Binding a helix and strand of ribosomal protein bS6

A helix lying beside a strand poses a mixed chemical problem: a binder must accommodate charged side chains, cover small nonpolar patches and find partners for exposed backbone groups. Here the surface belongs to the small ribosomal subunit protein bS6 from Alphaproteobacteria, and the binder is an antibody Fv.

Target sequence: MPLYEHVFISRQDLSGAQAESLVEHFGTVLSDNGGKVVDTEYWGVKTMAYKINKNRKGHYAYMRTDAPSDAVQEMERLMRLHDDVMRVLTIKVDEHQEGPSIQMQKRDEREDRRRERR

Starting Fv: VH: EVQLVESGGGLVQPGGSLRLSCAASGFTFSDYGIHWVRQAPGKGLEWVAATVVRSGFATYADSVKGRFTISADTSKNTAYLQMNSLRAEDTAVYYCARRDTSPPSGMDYWGQGTLVTVSS VL: DIQMTQSPSSLSASVGDRVTITCRASQSVLRYLAWYQQKPGKAPKLLIYSASTLQSGVPSRFSGSRSGTDFTLTISSLQPEDFATYYCQQYSGGKTFGQGTKVEIK

Structure prediction before any mutation:
């Protein structure tokens, strides 16, 4: 099956827990349509380049998937219809990287610097 | 008040066909997935097939692909499992169950099961 | 396919005992795991979904946890009505049940 990476952005006024629940929801949509969610990451609240529906920030979520294109299209369709989802990006990839994404590596490095300052 | 009622089980010879029905009531049928899960005598649970009622998308276990077809009729609030080319190893109690994906949940309501016996 | 290996296959315990059942996935299933209880002659009953979320109406003595690909169902104080077979099921890719764990009350 083809491999994909996804980023979607949800409304900033959600809690972190609500944003993570959306990742689980869309992962279940994918699996119900014959796909598999290989990994997910929650990148936290980040500033967007432009406002979307009066929001300047959003919850960024990342998914690595192994799925038929029909399953991805259905998940994307539902993401774009969801009241809390502002942006969806999907790219097809040749292989999934192992371990955390560059975004998660940057978070871990910032946490290590904070601990060292103490 | 949520109910799922299976019917259509019985005795059939190898190579034969049966159609199971799963009549649903007490909930909005089109908002759910319908799953068939079977249990051979004295054995564990085995997932068989599922359909997303709204879209009609269907998935199957490898053991039944090409032989079984799941479908749903929203006008009758009923799901079906068409079983062709039946084999002795298909002998089981067949359950239907629903699964809500918004919010995510497991299979929260099950029918009583219907027995399918495949024997000469 | 994703295989789910349950342990133990059976156990015997007294009323009031803490009972732990484990399920190991052959590859990551994230949190897409449910636990079911089945009594003889009955359909399965959903106990837990999303690894640790208790289904409505299920007693609080039941709990679930995840560590990587290892999942645990715990009954904190076993009751006579908990005599049953328990199944885990992953729903990350496909839908695969574990082989079951039979809990017998002494």
């Amino acid at each position: 099956m083809p491999l994909y990476e996804h980023v979607f952005i949800s409304r900033q006024d959600l809690s972190g827990a609500q944003a993570e629940s959306l990742v689980e929801h869309f992962g279940t949509v994918l699996s119900d349509n014959g796909g598999k969610v290989v990994d997910t990451e929650y990148w936290g609240v980040k500033t967007m380049a432009y406002k979307i529906n009066k929001n300047r920030k959003g919850h960024y979520a990342y998914m690595r998937t192994d799925a038929p294109s029909d399953a991805v299209q259905e998940m994307e369709r539902l993401m774009r219809l969801h009241d809390d989802v502002m942006r969806v990006l999907t790219i097809k990839v040749d292989e999934h990287q192992e371990g955390p994404s560059i975004q998660m590596q940057k978070r871990d490095e910032r946490e290590d610097r904070r601990r060292e300052r103490r | 008040e949520v109910q799922l009622v299976e019917s259509g089980g019985g005795l059939v010879q190898p190579g034969g066909s049966l159609r199971l029905s799963c009549a649903a009531s007490g909930f909005t049928f089109s908002d759910y997935g319908i799953h068939w899960v079977r249990q051979a005598p004295g054995k564990g649970l085995e997932w068989v097939a599922a359909t997303v009622v709204r879209s009609g998308f269907a998935t199957y276990a490898d053991s039944v692909k090409g032989r079984f077809t799941i479908s749903a009729d929203t006008s009758k609030n009923t799901a079906y499992l068409q079983m062709n080319s039946l084999r002795a190893e298909d002998t089981a109690v067949y359950y239907c169950a629903r699964r809500d994906t918004s919010p995510p949940s497991g299979m929260d309501y099950w029918g009583q099961g219907t027995l399918v016996t495949v024997s000469s | 396919d994703i295989q789910m290996t349950q342990s133990p296959s059976s156990l015997s315990a007294s009323v009031g005992d803490r009972v732990t059942i484990t399920c190991r996935a052959s590859q990551s299933v994230l949190r897409y795991l449910a636990w079911y209880q089945q009594k003889p002659g009955k359909a399965p009953k959903l106990l837990i979904y999303s690894a640790s979320t208790l289904q409505s109406g299920v007693p609080s003595r039941f709990s679930g946890s995840r560590s990587g690909t290892d999942f645990t169902l715990t009954i904190s104080s076993l009751q006579p009505e908990d005599f049953a077979t328990y199944y885990c099921q992953q729903y990350s890719g496909g839908k695969t049940f574990g082989q079951g764990t039979k809990v017998e009350i002494k």

Numbering is sequential along each chain, with antibody residues marked VH or VL. The site spans the target's helix from V23 to N33, a glycine turn, and the strand from K36 to T40. All structures and shifts in binding are computed, and no measurement confirms them. Each step alters the incumbent, the best design so far.

1. Might the paired change VL R31W/S50Y make this Fv a weaker binder? Yes, a far weaker one is predicted. In the incumbent, VL S50 in CDR-L2 hydrogen-bonds to target E24, which VL R31 in CDR-L1 only grazes. The variant has no reliable pose. Two bulky rings may crowd the glutamate, but their effects cannot be separated.

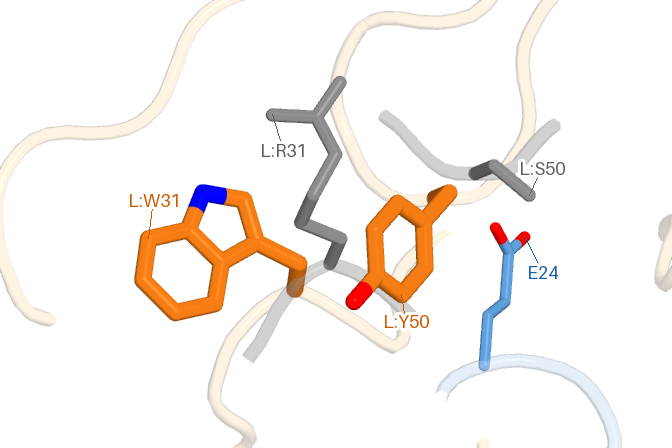
VL R31W/S50Y near target E24, with old side chains in gray, new ones in orange and target residues in blue. Dashes in these pictures mark polar contacts in a single prediction; only those that persist from model to model count as bonds in the text.

2. Does VL Y32T weaken binding? Yes, severely, by prediction. This CDR-L1 tyrosine rests against target E24, G27 and V37, spanning helix and strand. With threonine, no dependable pose emerges. Glycine leaves room on a helix for a flat ring, and a short, branched side chain probably cannot fill it.

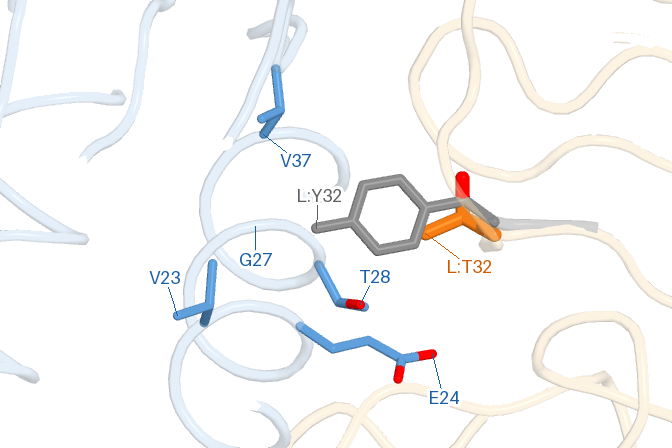
VL Y32T laid onto the incumbent's pose, with target V23, E24, G27, T28 and V37.

3. Does VL Y32F strengthen or weaken the complex? It is predicted to weaken it, though less than threonine does. Phenylalanine retains the ring that lies on target E24, G27 and V37, yet its pose is uncertain. The hydroxyl therefore seems to matter too, although the incumbent's contacts do not show why.

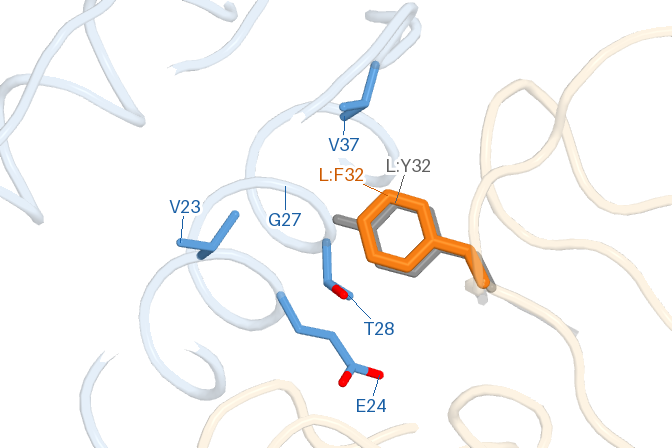
VL Y32F beside target V23, E24, G27, T28 and V37.

4. Would VL L30V make the Fv a weaker binder? Not weaker; stronger, in fact, as modelled. Like leucine, valine at this CDR-L1 position packs against target V37 and D39. New hydrogen bonds appear nearby, from VL S28 to the backbone of target V38 and from VL S92 to that of target V37. The shorter side chain may let the loops settle closer to the strand. VL L30V joins the incumbent.

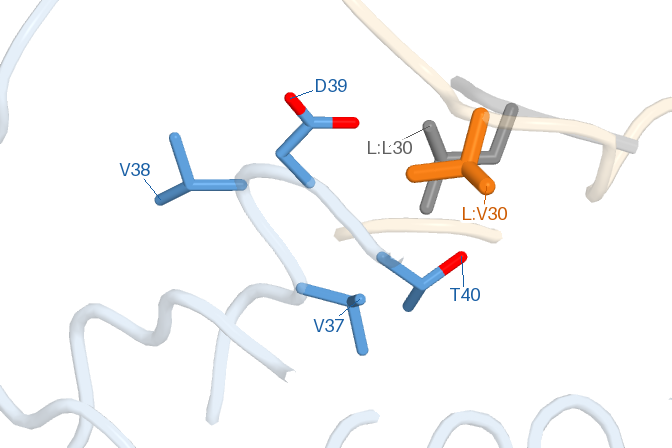
VL L30V against target V37, V38, D39 and T40.

5. Is binding weaker with VL Y32D? Yes, much weaker in the prediction. Tyrosine covers target G27 and V37, while the aspartate variant cannot be placed with confidence. Aspartate probably fails to cover that patch, and its negative charge may be unwelcome near target E24.

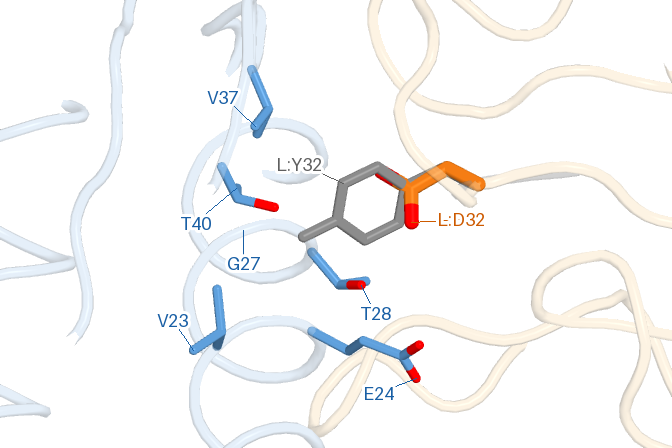
VL Y32D laid onto the incumbent's pose, with target E24, G27, V37 and their neighbours.

6. Does VH F57W tighten or loosen the complex? It is expected to loosen it greatly. The CDR-H2 phenylalanine lies on target N33 and G34, where the helix ends. Tryptophan yields no trustworthy pose, perhaps because its larger ring system does not fit against this turn.

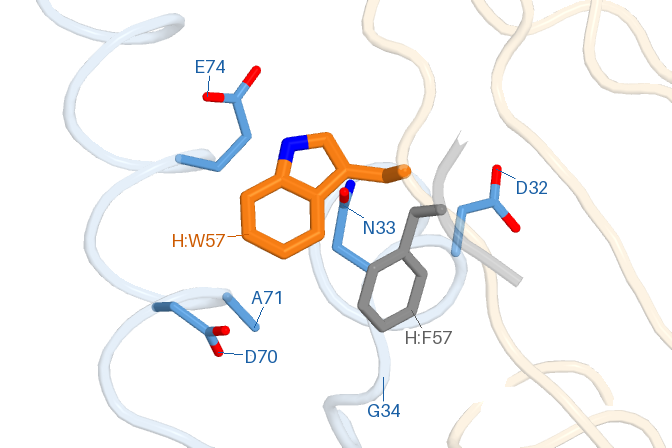
VH F57W with target D32, N33, G34, D70, A71 and E74.

7. Might VL R31I leave the Fv a weaker binder? Yes, far weaker, by prediction. Arginine has no steady target contact here. Isoleucine packs against target E24, but the backbone of VL S28 loses its hydrogen bond to target K36. Arginine may help through long-range attraction to this acidic surface, which would also fit step 1.

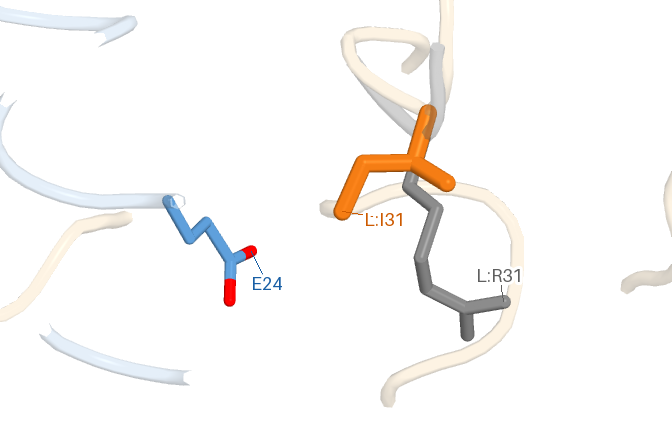
VL R31I beside target E24.

8. Does VL S28G weaken binding? No, predicted binding is about the same. This CDR-L1 serine bonds to target K36 through its own backbone and to the backbone of target V38 through its hydroxyl. Glycine only brushes the strand, and VL Q27 stops packing on target K36. These peripheral contacts appear dispensable, but with no gain the incumbent keeps serine.

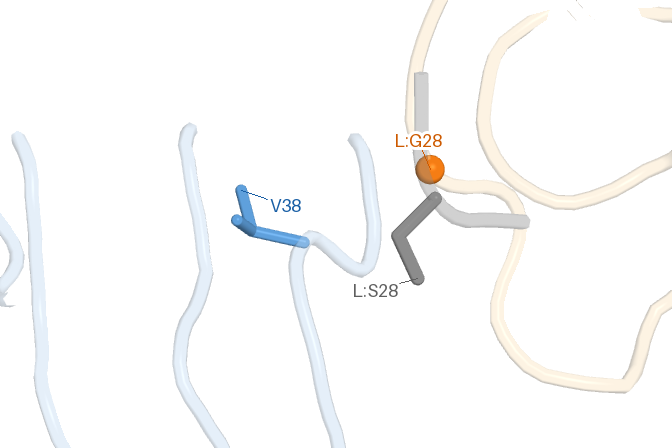
VL S28G beside target V38.

9. Does VL S92M strengthen or weaken the complex? It weakens the modelled complex sharply. Serine in CDR-L3 hydrogen-bonds to the backbone of target V37 with both its main chain and its hydroxyl. The methionine variant has no reliable pose. A long side chain lacking a hydroxyl probably disrupts this close pairing.

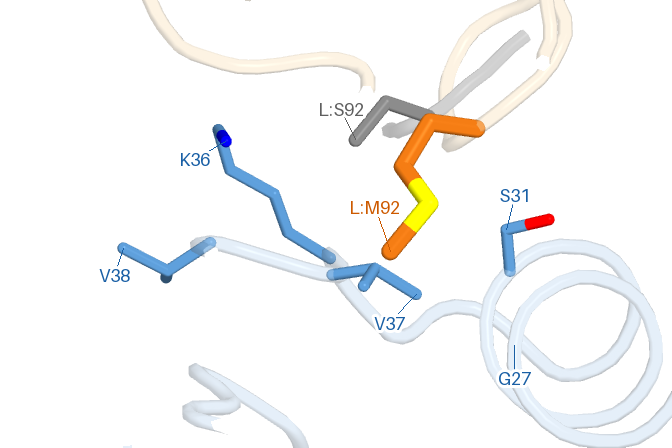
VL S92M laid onto the incumbent's pose, with target G27, S31, K36, V37 and V38.

10. Would VH T101Q make a weaker binder? Yes, the prediction is weaker. With threonine, the CDR-H3 backbone hydrogen-bonds to target H25. Glutamine merely brushes target H25, V29 and D32, and the bond between VL S28 and target K36 also disappears. A longer side chain may shift the loop against the helix.

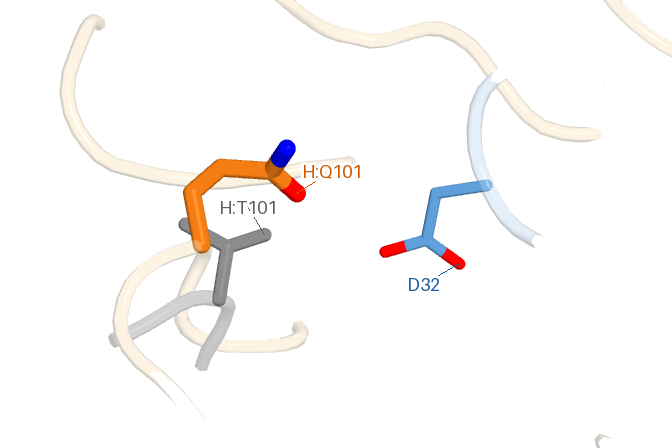
VH T101Q near target D32.

11. Does VH P103F weaken binding? No, it is predicted to strengthen it. The CDR-H3 proline makes no steady contact, whereas phenylalanine lightly touches target H25 and T28, and VL Y32 now packs on target T28. The VH T101 bond to target H25 is lost, as are the contacts of VL Q27 and VL S28 with target K36. Better coverage of the helix may outweigh those losses. VH P103F is carried forward.

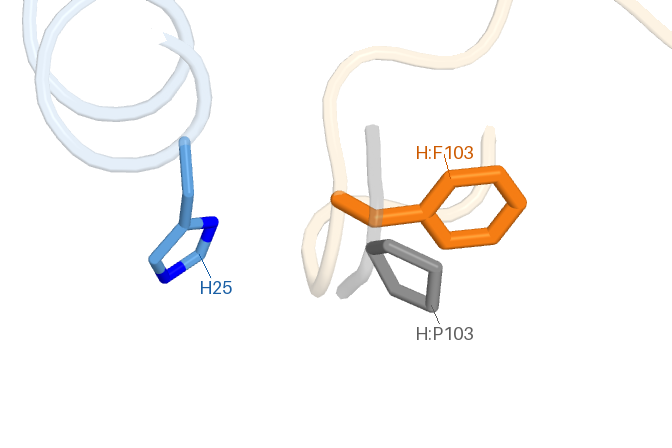
VH P103F beside target H25.

12. Does VH S102T tighten or loosen the complex? Neither, as far as the prediction can tell. Serine and threonine both just graze target H25 from CDR-H3, so the added methyl group apparently finds little to do. The incumbent stands.

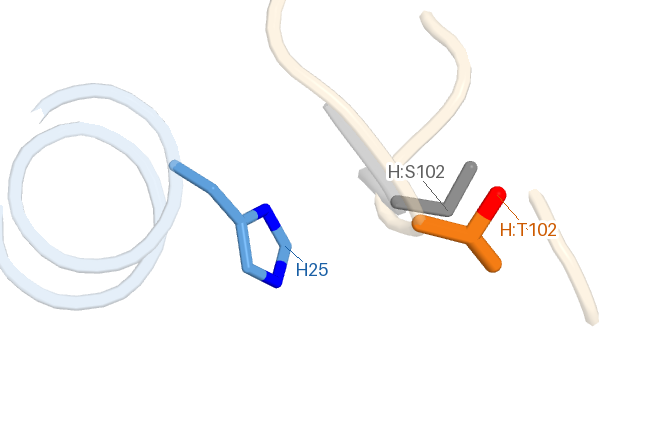
VH S102T beside target H25.

13. Might VH V52N with VL S92D make the Fv a weaker binder? Yes, a much weaker one is expected. VH V52 in CDR-H2 packs against target D32, and VL S92 bonds to the backbone of target V37. The variant has no dependable pose. Asparagine makes a nonpolar contact polar, and aspartate normally cannot donate a hydrogen bond as serine does; either or both could be responsible.

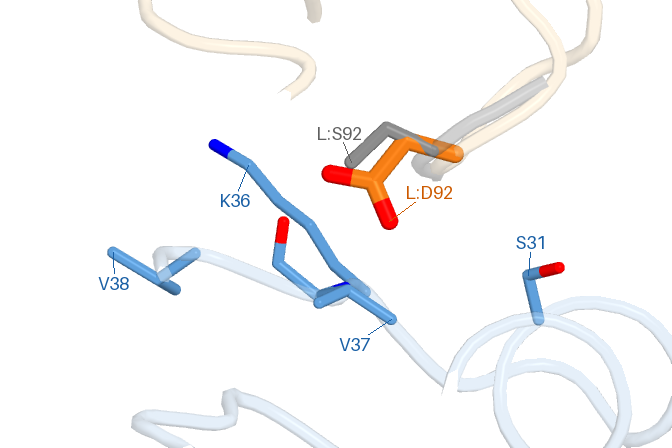
VL S92D laid onto the incumbent's pose, with target S31, K36, V37 and V38.

14. Is binding weaker with VH T101K? Yes, predicted binding falls steeply. Threonine now only grazes target H25 and D32, and lysine does likewise while also brushing V29. Elsewhere, VL Q27 packs on target K36, VL Y32 bonds to the backbone of target V23, and VL K95 forms a salt bridge with target D32. These gains do not explain the decline, though glutamine and lysine together suggest that long side chains fit poorly here.

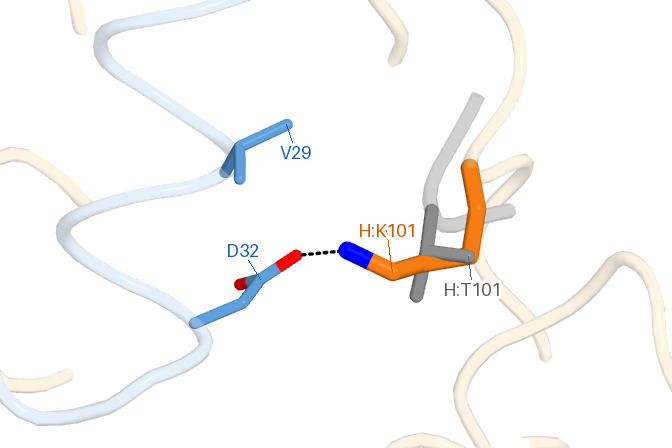
VH T101K near target V29 and D32.

15. Does VH A58P with VL G94L strengthen or weaken the complex? The pair is predicted to strengthen it. Neither position, in CDR-H2 and CDR-L3 respectively, contacts the target steadily before or after. Around target K36, VL S28 regains its backbone bond and VL S92 adds packing and a hydrogen bond, while VL Q27 loses one. The VL S92 hydroxyl also lets go of the target V37 backbone. Both changes restrict backbone freedom and may steady their loops, but neither can be credited alone. Both enter the incumbent.

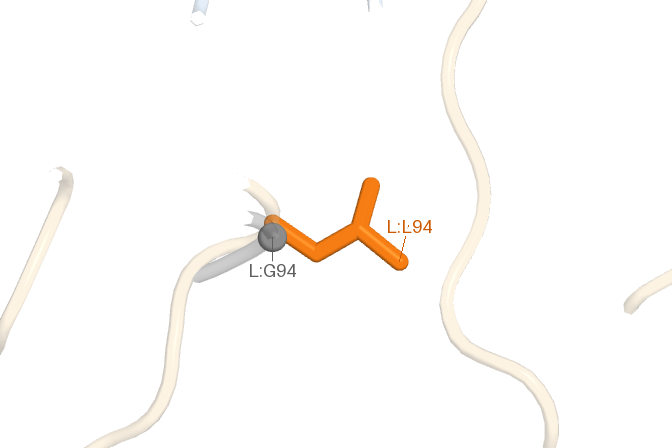
VL G94L, with no target residue close enough to be drawn.

16. Would VL Y91F make a weaker binder? Yes, weaker as modelled. This CDR-L3 tyrosine packs on target T28 and bonds through its backbone to target S31. Phenylalanine keeps only the bond. Packing also lapses between VH P104 and target H25, VL Y32 and target T28, and VL S92 and target K36. The hydroxyl may help seat the ring and its neighbours.

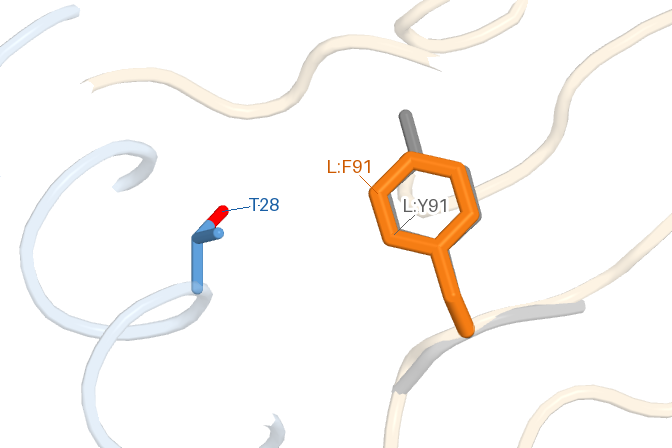
VL Y91F beside target T28.

17. Does VL Y91W weaken binding? Yes, greatly, by prediction. Tryptophan also preserves the backbone bond to target S31 while losing the packing on target T28, and VL S92 no longer packs on target K36. Aromatic character alone seems insufficient: the position appears to need tyrosine's shape and hydroxyl.

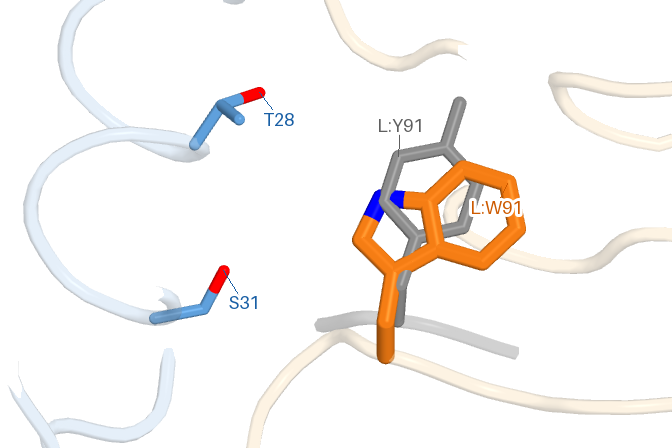
VL Y91W beside target T28 and S31.

The best design is the incumbent from step 15, combining VH A58P/P103F with VL L30V/G94L. Its interface is modelled with confidence, and it is predicted to bind far better than the starting Fv.

Final Fv: VH: EVQLVESGGGLVQPGGSLRLSCAASGFTFSDYGIHWVRQAPGKGLEWVAATVVRSGFPTYADSVKGRFTISADTSKNTAYLQMNSLRAEDTAVYYCARRDTSFPSGMDYWGQGTLVTVSS VL: DIQMTQSPSSLSASVGDRVTITCRASQSVVRYLAWYQQKPGKAPKLLIYSASTLQSGVPSRFSGSRSGTDFTLTISSLQPEDFATYYCQQYSGLKTFGQGTKVEIK

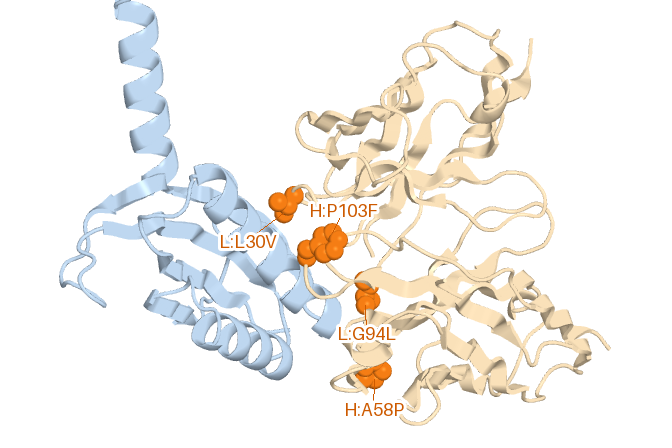
The final complex, with the target in pale blue, the binder in pale orange and side chains that differ from the start as orange spheres.

On this target, the predictions favor two tyrosines against the helix. VL Y32 covers target E24, G27, T28 and V37 and bonds to the E24 backbone, while VL Y91 packs on target T28 and bonds to target S31. Along the strand they favor compact residues: VL V30 against target V37, D39 and T40, and VL S92 pairing with the target V37 backbone and bonding to target K36.

The acidic residues have polar partners, VH R99 forming a salt bridge with target D32 and VL S50 a hydrogen bond with target E24, although neither partner is tested alone. VH V52, F57 and P104 supply packing along the helix. At the margins, the predictions favor phenylalanine at VH 103, arginine at VL 31, and VH P58 together with VL L94, while VL 28 and VH 102 tolerate the small substitutions tried.

They argue against replacing either tyrosine, even with phenylalanine, against long side chains at VL 92 or VH 101, and against a larger ring at VH 57. Fit appears to matter more here than simply adding contacts.